Minibinder design review: a thioesterase domain-containing protein

A glutamate on one helix of the target, a thioesterase domain-containing protein, is the most distinctive residue of this site, since much of the binder's second helix gathers around it. The binder is a 72-residue minibinder that contacts the target through two helices. All structures and binding outcomes here come from computational prediction, and none is measured.

Target sequence: MSSPKFSQAAEQLMQLRGLGPLAEKMGIQILELSAERAVATMPVEGNTQPLGVLHGGAHVVLGESLGSFAANVWAHPDKFAVGIEVNASHSKSVTSGTVTAVCTALNLGKTLATHEIVISDESGRRLSTVRITNFLKEKKS

Starting binder: SNLTPAEREELEDLERALELNMKITQMRLREAQAKVAANPPGAGADRVRIKILERNLRWIRADLRRARARLQ

Computed backbone of the complex, before any changes:
Amino acid sequence: MSSPKFSQAAEQLMQLRGLGPLAEKMGIQILELSAERAVATMPVEGNTQPLGVLHGGAHVVLGESLGSFAANVWAHPDKFAVGIEVNASHSKSVTSGTVTAVCTALNLGKTLATHEIVISDESGRRLSTVRITNFLKEKKS
Amino acid sequence: SNLTPAEREELEDLERALELNMKITQMRLREAQAKVAANPPGAGADRVRIKILERNLRWIRADLRRARARLQ
């Protein structure tokens, strides 16, 4: 039975392309994926800065990855998403465990898709807020 | 088990998500292994990728065991 947490396009795209080498390196796992909403996890282990805190840039990679997956689900099959701007505000730190990113669509248009990603630790503390804008390009054949 | 129906549904959804991630990770691992087999001297990057995917698979399997244990 198909999971209600993954749209049909999302399952197809994940099976066709996977997550890609950067997300693989960071241990990102996708738990929900649709154009409107996505959820992923990422371990702190292996993604720390020199003082042992989860790297601020790791939040950015996680947010951009998840938002781009959601935007590609929206664009599929006629278009694909290209990230053109990402920003983040880091508000708290974490040194161990697993973080959870929740992505929600702010706007799903014909030309642009915008998403917000909130990243929290295991106790629910907000660690970072990421926003990404994807430009939607026609596939050329 | 003392799970509410909503808690059980959430865990079943998690189990399915982890199974999907496992299948995708296994597929990418097989692809990387095939590239190593096809060109052993030129596949250094693929050997690194194999190690990463094997680690990720260990993590997914551990999470899956925990989710399944809670469902019993």
């Amino acid at each position: 039975m198909s999971s209600p947490k993954f749209s049909q396009a999302a399952e197809q795209l994940m099976q066709l392309r996977g997550l890609g080498p950067l997300a693989e390196k960071m241990g990102i796992q996708i738990l929900e994926l649709s154009a409107e909403r996505a959820v992923a996890t990422m371990p702190v282990e292996g993604n720390t800065q020199p003082l042992g805190v989860l790297h601020g840039g790791a939040h950015v990679v996680l947010g951009e990855s998840l938002g781009s997956f959601a935007a590609n689900v929206w664009a599929h099959p006629d278009k694909f998403a290209v990230g053109i701007e990402v920003n983040a505000s880091h508000s708290k730190s974490v040194t161990s465990g697993t973080v959870t990113a929740v992505c929600t669509a702010l706007n799903l248009g014909k030309t642009l898709a915008t998403h917000e990603i909130v990243i929290s630790d295991e106790s629910g503390r907000r660690l970072s807020t990421v926003r990404i804008t994807n430009f939607l390009k026609e596939k050329k054949s | 088990s003392n799970l509410t129906p909503a808690e059980r549904e959430e865990l079943e959804d998690l189990e399915r998500a982890l199974e999907l991630n496992m299948k995708i990770t296994q597929m990418r691992l097989r692809e990387a292994q095939a590239k190593v087999a096809a060109n052993p001297p030129g596949a250094g990057a693929d050997r690194v990728r194999i190690k990463i995917l094997e680690r990720n698979l260990r993590w997914i399997r551990a999470d899956l065991r925990r989710a399944r244990a809670r469902l019993q």

That glutamate is the target's Glu24. Binder helix 2 meets it and the neighbouring Lys25, while helix 1 runs across the target's Lys5, Phe6, Met14 and Gln15 and a strand spanning Gln29 to Leu31. Every mutation is in the binder, and each round is made from, and compared with, the best design so far, called the parent sequence.

Round 1. With D13V/L20V, the predicted association with the target deteriorates sharply. In the parent sequence, Asp13 rests against the target's Lys5, and Leu20 against its Phe6 and Met14. The variant cannot be placed with confidence. Valine may be too short for that hydrophobic patch, but either mutation could be responsible, and both are dropped.

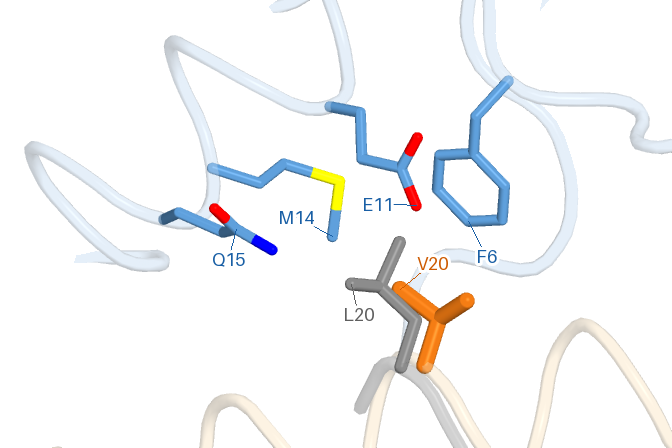
L20V beside the target's Phe6, Glu11, Met14 and Gln15, with the old side chain gray, the new one orange and target residues blue. The close-ups each come from a single predicted structure, whose polar contacts are dashed; the text goes by what most predictions agree on, which may be fewer bonds.

Round 2. The predicted effect of D13H/E31Q is that binding gets neither stronger nor weaker. His13 keeps the contact with the target's Lys5, reaches Phe6 and hydrogen-bonds to the Leu31 backbone. Binder position 31 has no steady contact as either residue. The binder's Arg28 trades a hydrogen bond to the target's Leu16 backbone for a salt bridge with Glu24. The rearrangement brings no net gain, so the parent sequence stays.

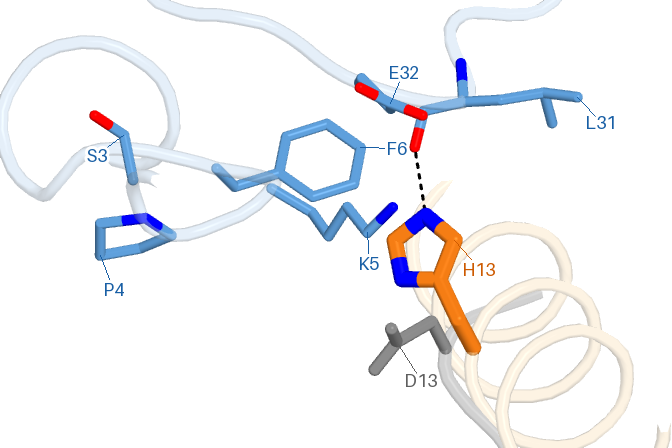
D13H near the target's Lys5, Phe6 and Leu31.

Round 3. For the binder carrying Q72A, predicted association is on par with the parent sequence. This last residue of the binder lies in a loop and makes no lasting target contact before or after, which probably explains the tolerance. The mutation is not kept.

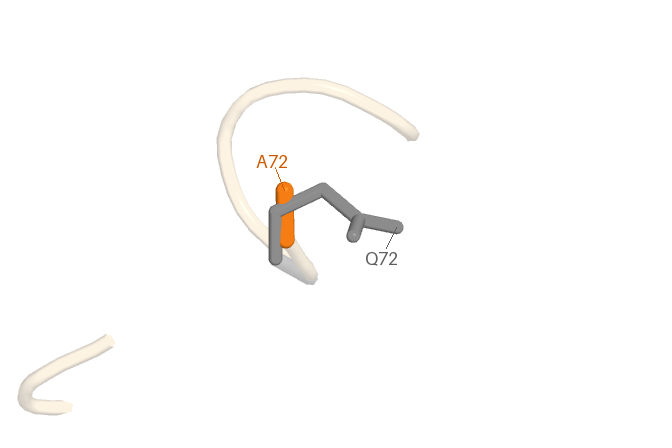
Q72A, with no target residue close enough to draw.

Round 4. The E10N/L53F variant falls far below the parent sequence in predicted binding. The binder's Glu10 only brushes the target's Lys5, and Asn10 loses that touch. Phe53 lies against the target's Glu24 as Leu53 does, but the binder's Arg49 salt bridge and Ile52 packing with that glutamate disappear. The larger ring may crowd its neighbours, although the pairing leaves the cause open. Both are discarded.

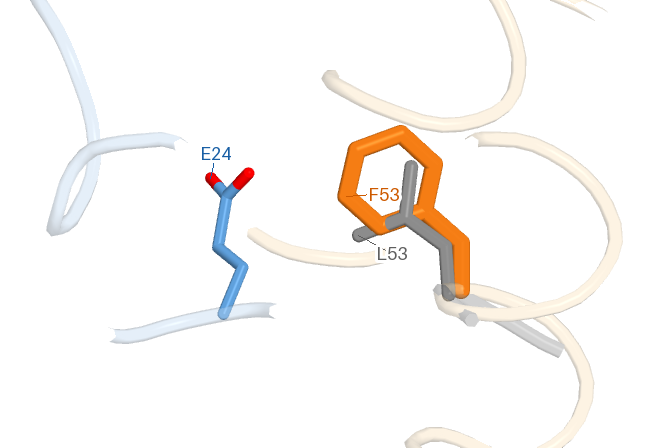
L53F next to the target's Glu24.

Round 5. There is reason to expect that R28D makes binding much weaker. The binder's Arg28 donates hydrogen bonds to the backbone of the target's Leu16 and Arg17, whereas the aspartate variant has no reliable bound position. Aspartate is short, cannot donate those bonds and brings negative charge near the target's Glu24, any of which could explain the loss. Arginine stays.

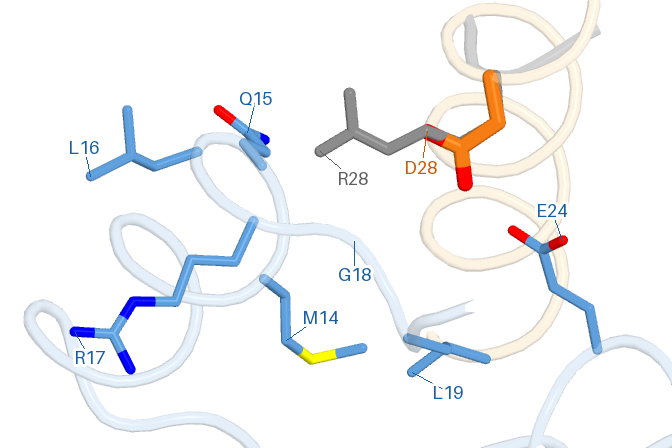
R28D near the target's Leu16, Arg17, Gly18 and Glu24.

Round 6. Predicted binding, given D13V/R28M, drops. Val13 still sits against the target's Lys5, while Met28 merely grazes Arg17, Gly18 and Glu24 in place of arginine's backbone hydrogen bonds. Methionine offers length without a donor group, which fits a need for polar bonding here, though valine may share the blame. Neither is retained.

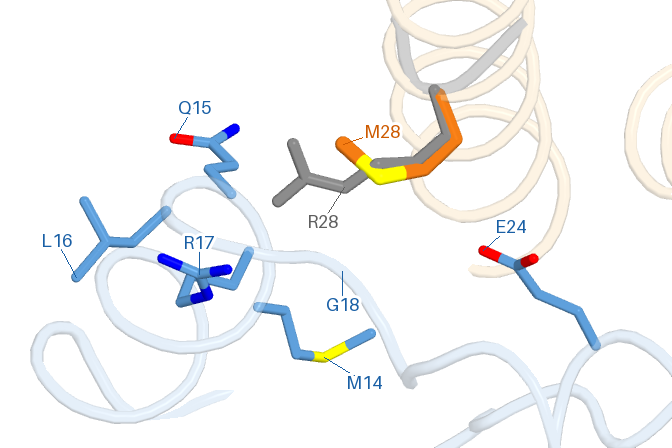
R28M near the target's Leu16, Arg17, Gly18 and Glu24.

Round 7. With L20T/I24L, the modelled association deteriorates severely. Thr20 keeps the target's Phe6 but loses Met14, and Leu24 covers Met14 and Gln15 as isoleucine does. The binder's Ala17 no longer packs on Phe6, nor Asn21 on Gln29, and its Arg28 switches a backbone bond from Leu16 to Met14. This suggests that helix 1 settles differently, perhaps because threonine underfills the patch. The pair is rejected.

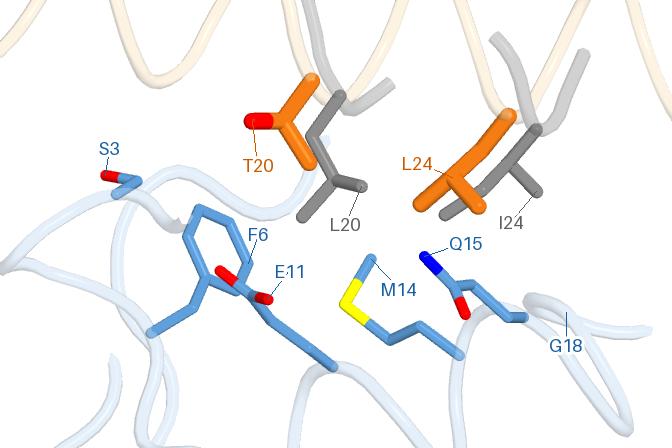
L20T/I24L against the target's Phe6, Met14 and Gln15.

Round 8. The predicted effect of L18I is that binding gets weaker. The binder's Leu18 lightly touches the target's Leu31, and Ile18 lightly touches both Gln29 and Leu31. These contacts do not explain the decline, though isoleucine's branching near the backbone may suit the helix less well. Leucine remains.

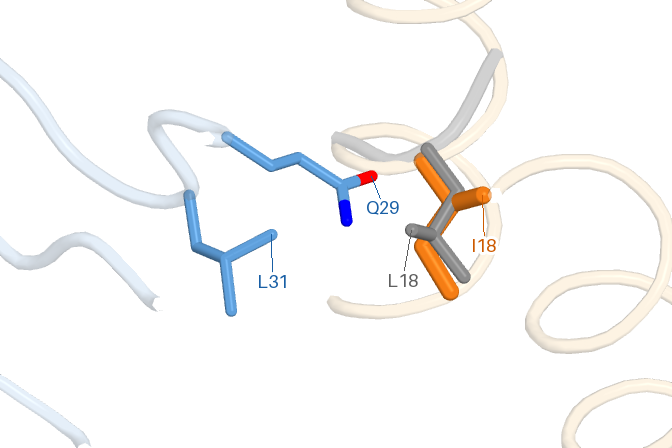
L18I beside the target's Gln29 and Leu31.

Round 9. For the binder carrying R16S/I52L, predicted association is disfavored relative to the parent sequence. Ser16 gives up arginine's faint contacts with the target's Met1 and Ser3, and Leu52 holds Lys25 but releases Glu24. The binder's Leu20 also loses Met14, and its Asn21 loses Gln29. With packing thinned on both helices, neither mutation can be singled out, and neither is kept.

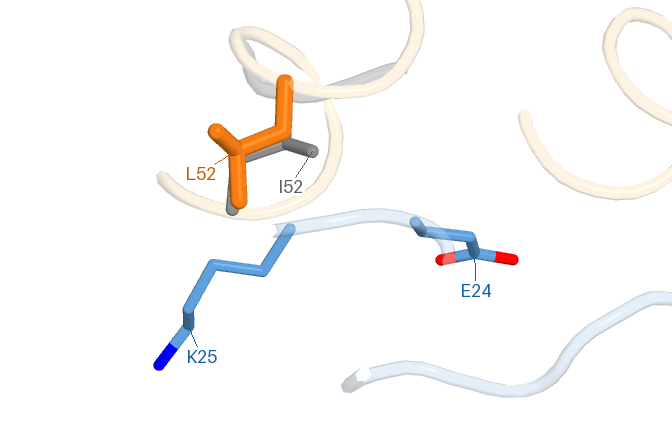
I52L beside the target's Glu24 and Lys25.

Round 10. The R49E/R55Q variant is predicted to underperform the parent sequence by a wide margin. The binder's Arg49 forms a salt bridge with the target's Glu24, and Arg55 hydrogen-bonds to the backbone of Glu24 and Lys25. No dependable complex emerges for the variant. Putting an acid opposite an acid while shortening a donor is a plausible joint cause, and both arginines stay.

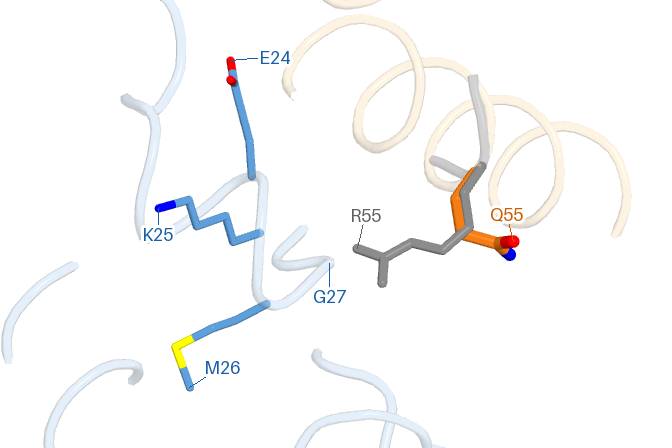
R55Q near the target's Glu24, Lys25, Met26 and Gly27.

Round 11. D13T can be expected to make binding much weaker. Thr13 lies against the target's Lys5 just as aspartate does, so the contacts offer no explanation. Charge loss alone seems insufficient, since the histidine variant holds level. Branching next to the backbone, shared with valine, may fit poorly here. The mutation is dropped.

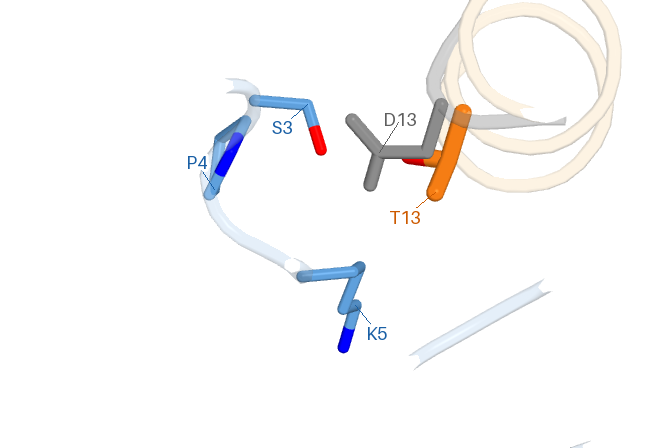
D13T beside the target's Ser3, Pro4 and Lys5.

Round 12. Given R16Q, computed binding falls. The binder's light contact shifts from the target's Met1 and Ser3 to Ser3 and Pro4. Together with the serine variant, this suggests that arginine's reach or charge matters more than its sparse contacts imply. Arg16 is retained.

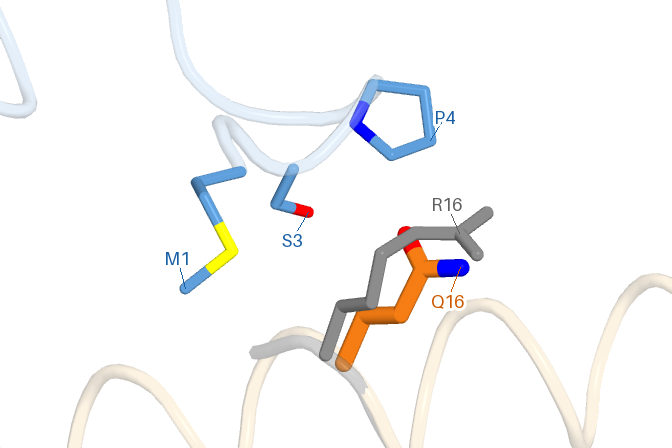
R16Q near the target's Met1, Ser3 and Pro4.

Round 13. With L20A, the predicted association deteriorates steeply. Leucine's packing on the target's Phe6 and Met14 gives way to a complex that cannot be modelled confidently. This mutation isolates the position and agrees with the valine and threonine variants: the patch appears to need a hydrophobic side chain with leucine's reach. The parent sequence stands.

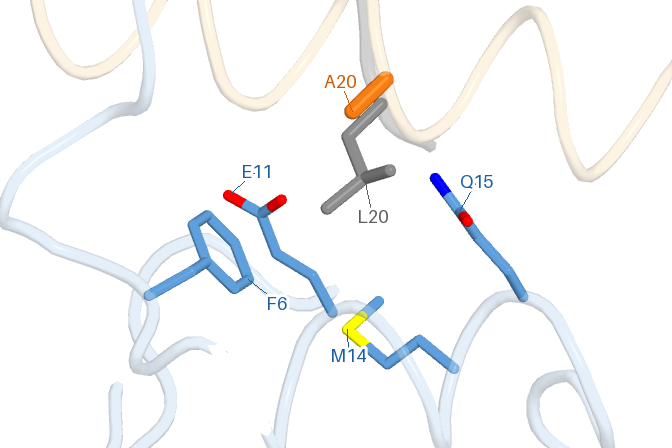
L20A, laid onto the earlier design's pose, near the target's Phe6 and Met14.

Round 14. The expected effect of D13G is that binding weakens. Aspartate's packing against the target's Lys5 dwindles to a slight touch. Glycine has no side chain to pack and tends to loosen helices, and either could account for the result. It is not adopted.

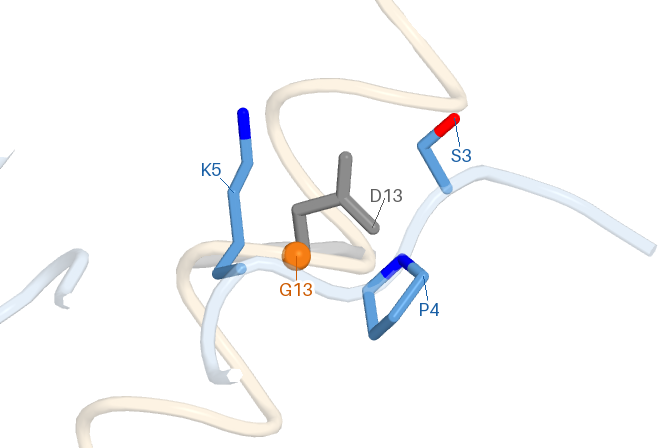
D13G beside the target's Ser3, Pro4 and Lys5.

Round 15. For the binder carrying L57I, the modelled association matches that of the parent sequence. Neither residue at this helix 2 position engages the target steadily, so the conservative swap probably leaves the interface alone. Leucine stays.

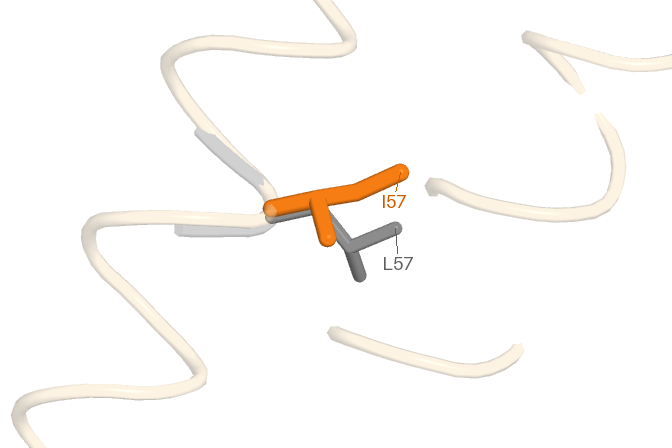
L57I, with no target residue near enough to show.

Round 16. The D13N/I24V variant outperforms the parent sequence in predicted binding. Asn13 keeps the contact with the target's Lys5, and Val24 keeps those with Met14 and Gln15, while the binder's Arg28 loses its bond to the Leu16 backbone. The contacts do not account for the gain. Asparagine preserves aspartate's shape and the smaller valine may seat more easily, but neither can be credited alone. Both enter the parent sequence.

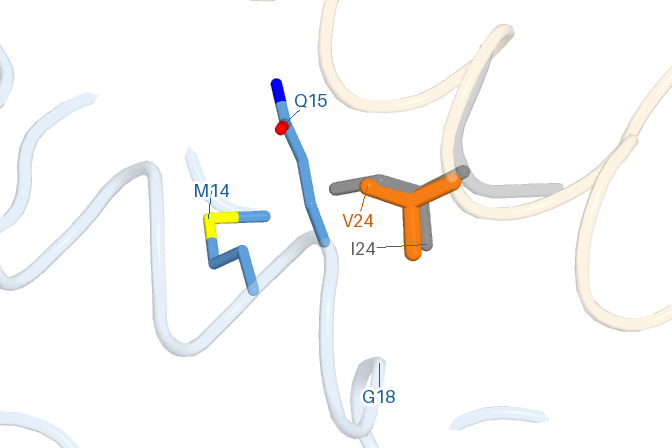
I24V against the target's Met14, Gln15 and Gly18.

Round 17. N21Y/N56I is expected to make binding far weaker. The binder's Asn21 packs on the target's Gln29 and hydrogen-bonds to the Ile30 backbone, while Asn56 bonds to the Glu24 backbone. The variant finds no convincing placement. Tyrosine is probably too bulky to reproduce the first bond, and isoleucine's side chain cannot make the second, though their shares are unknown. Both asparagines stay.

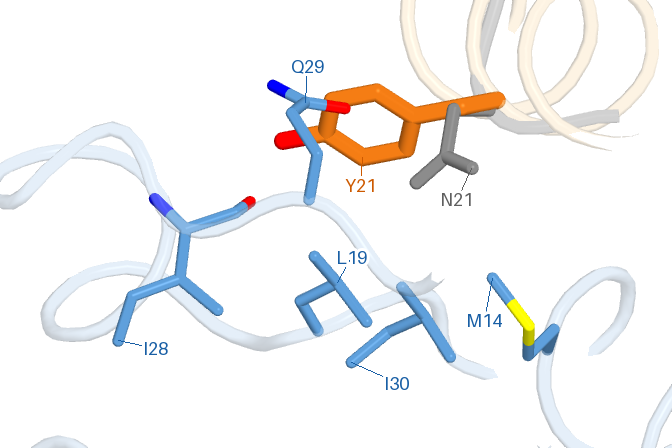
N21Y, laid onto the earlier design's pose, near the target's Met14, Gln29 and Ile30.

Round 18. Predicted binding, given W59R, rises. Arg59 packs on the target's Pro43 as tryptophan does, and the binder's Leu20 loses a contact with Gln15. Arginine may suit the polar surroundings, including the target's nearby Glu45, but no new salt bridge appears, so this remains an inference. W59R joins the parent sequence.

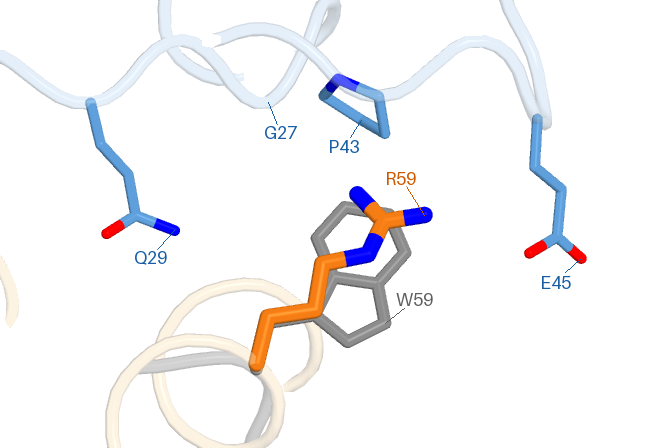
W59R near the target's Gln29, Pro43 and Glu45.

Round 19. With L14F/R49K, the modelled association seems to hold. Phe14 packs on the target's Leu31 like the leucine before it, but Lys49 loses the salt bridge to Glu24. The binder's Arg28 takes up a bridge to that glutamate, leaving Gln15 and Arg17, and its Leu20 regains Gln15. The replacement bridge may offset the lost one. Neither mutation is carried forward.

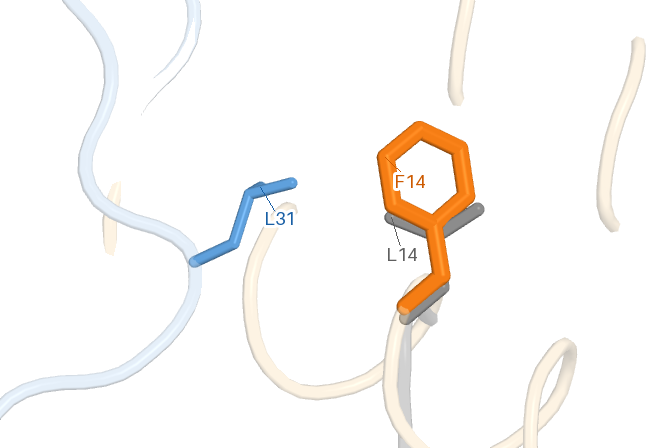
L14F against the target's Leu31.

The best design overall is the round 18 sequence, carrying D13N/I24V/W59R. Its interface is modelled with confidence, and it is predicted to bind far better than the starting binder.

Final binder: SNLTPAEREELENLERALELNMKVTQMRLREAQAKVAANPPGAGADRVRIKILERNLRRIRADLRRARARLQ

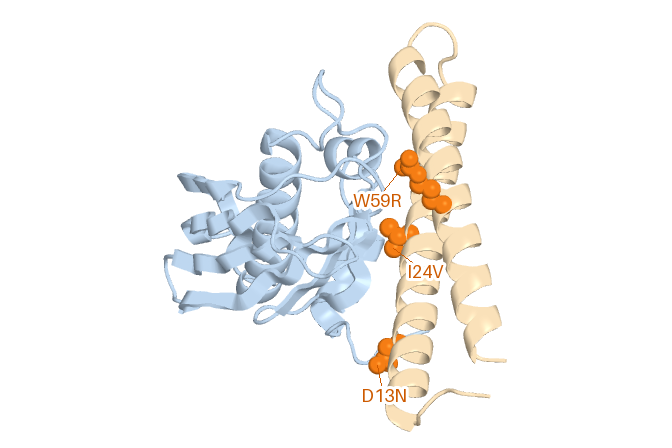
The whole final complex, with the target pale blue, the binder pale orange and side chains that differ from the start as orange spheres.

On binder helix 1, the predictions favor leucine at 20 over the target's Phe6 and Met14, and arginine at 28 donating to the backbone around Gln15 to Arg17. They also favor keeping the binder's Arg16 and Leu18, and pairing Asn13 with Val24. The best design has hydrophobic residues at 14 and 17 against the target's Leu31, and Asn21 bonded to its Ile30 backbone.

On helix 2, the predictions favor surrounding the target's Glu24 with a positive partner, aliphatic packing from Ile52 and Leu53, and backbone hydrogen bonds from Arg55 and Asn56, although this evidence comes from paired mutations. Arg49 supplies the charge, and Arg28 may be able to stand in. Beside the target's Pro43, arginine is preferred to tryptophan at binder position 59.

The predictions argue against shortening the binder's Leu20, placing threonine or glycine at 13, or putting an acid at 28. More tentatively, they disfavor valine at 13, an acid at 49, an aromatic ring at 53, and replacing the asparagines at 21 and 56 with larger, more hydrophobic residues.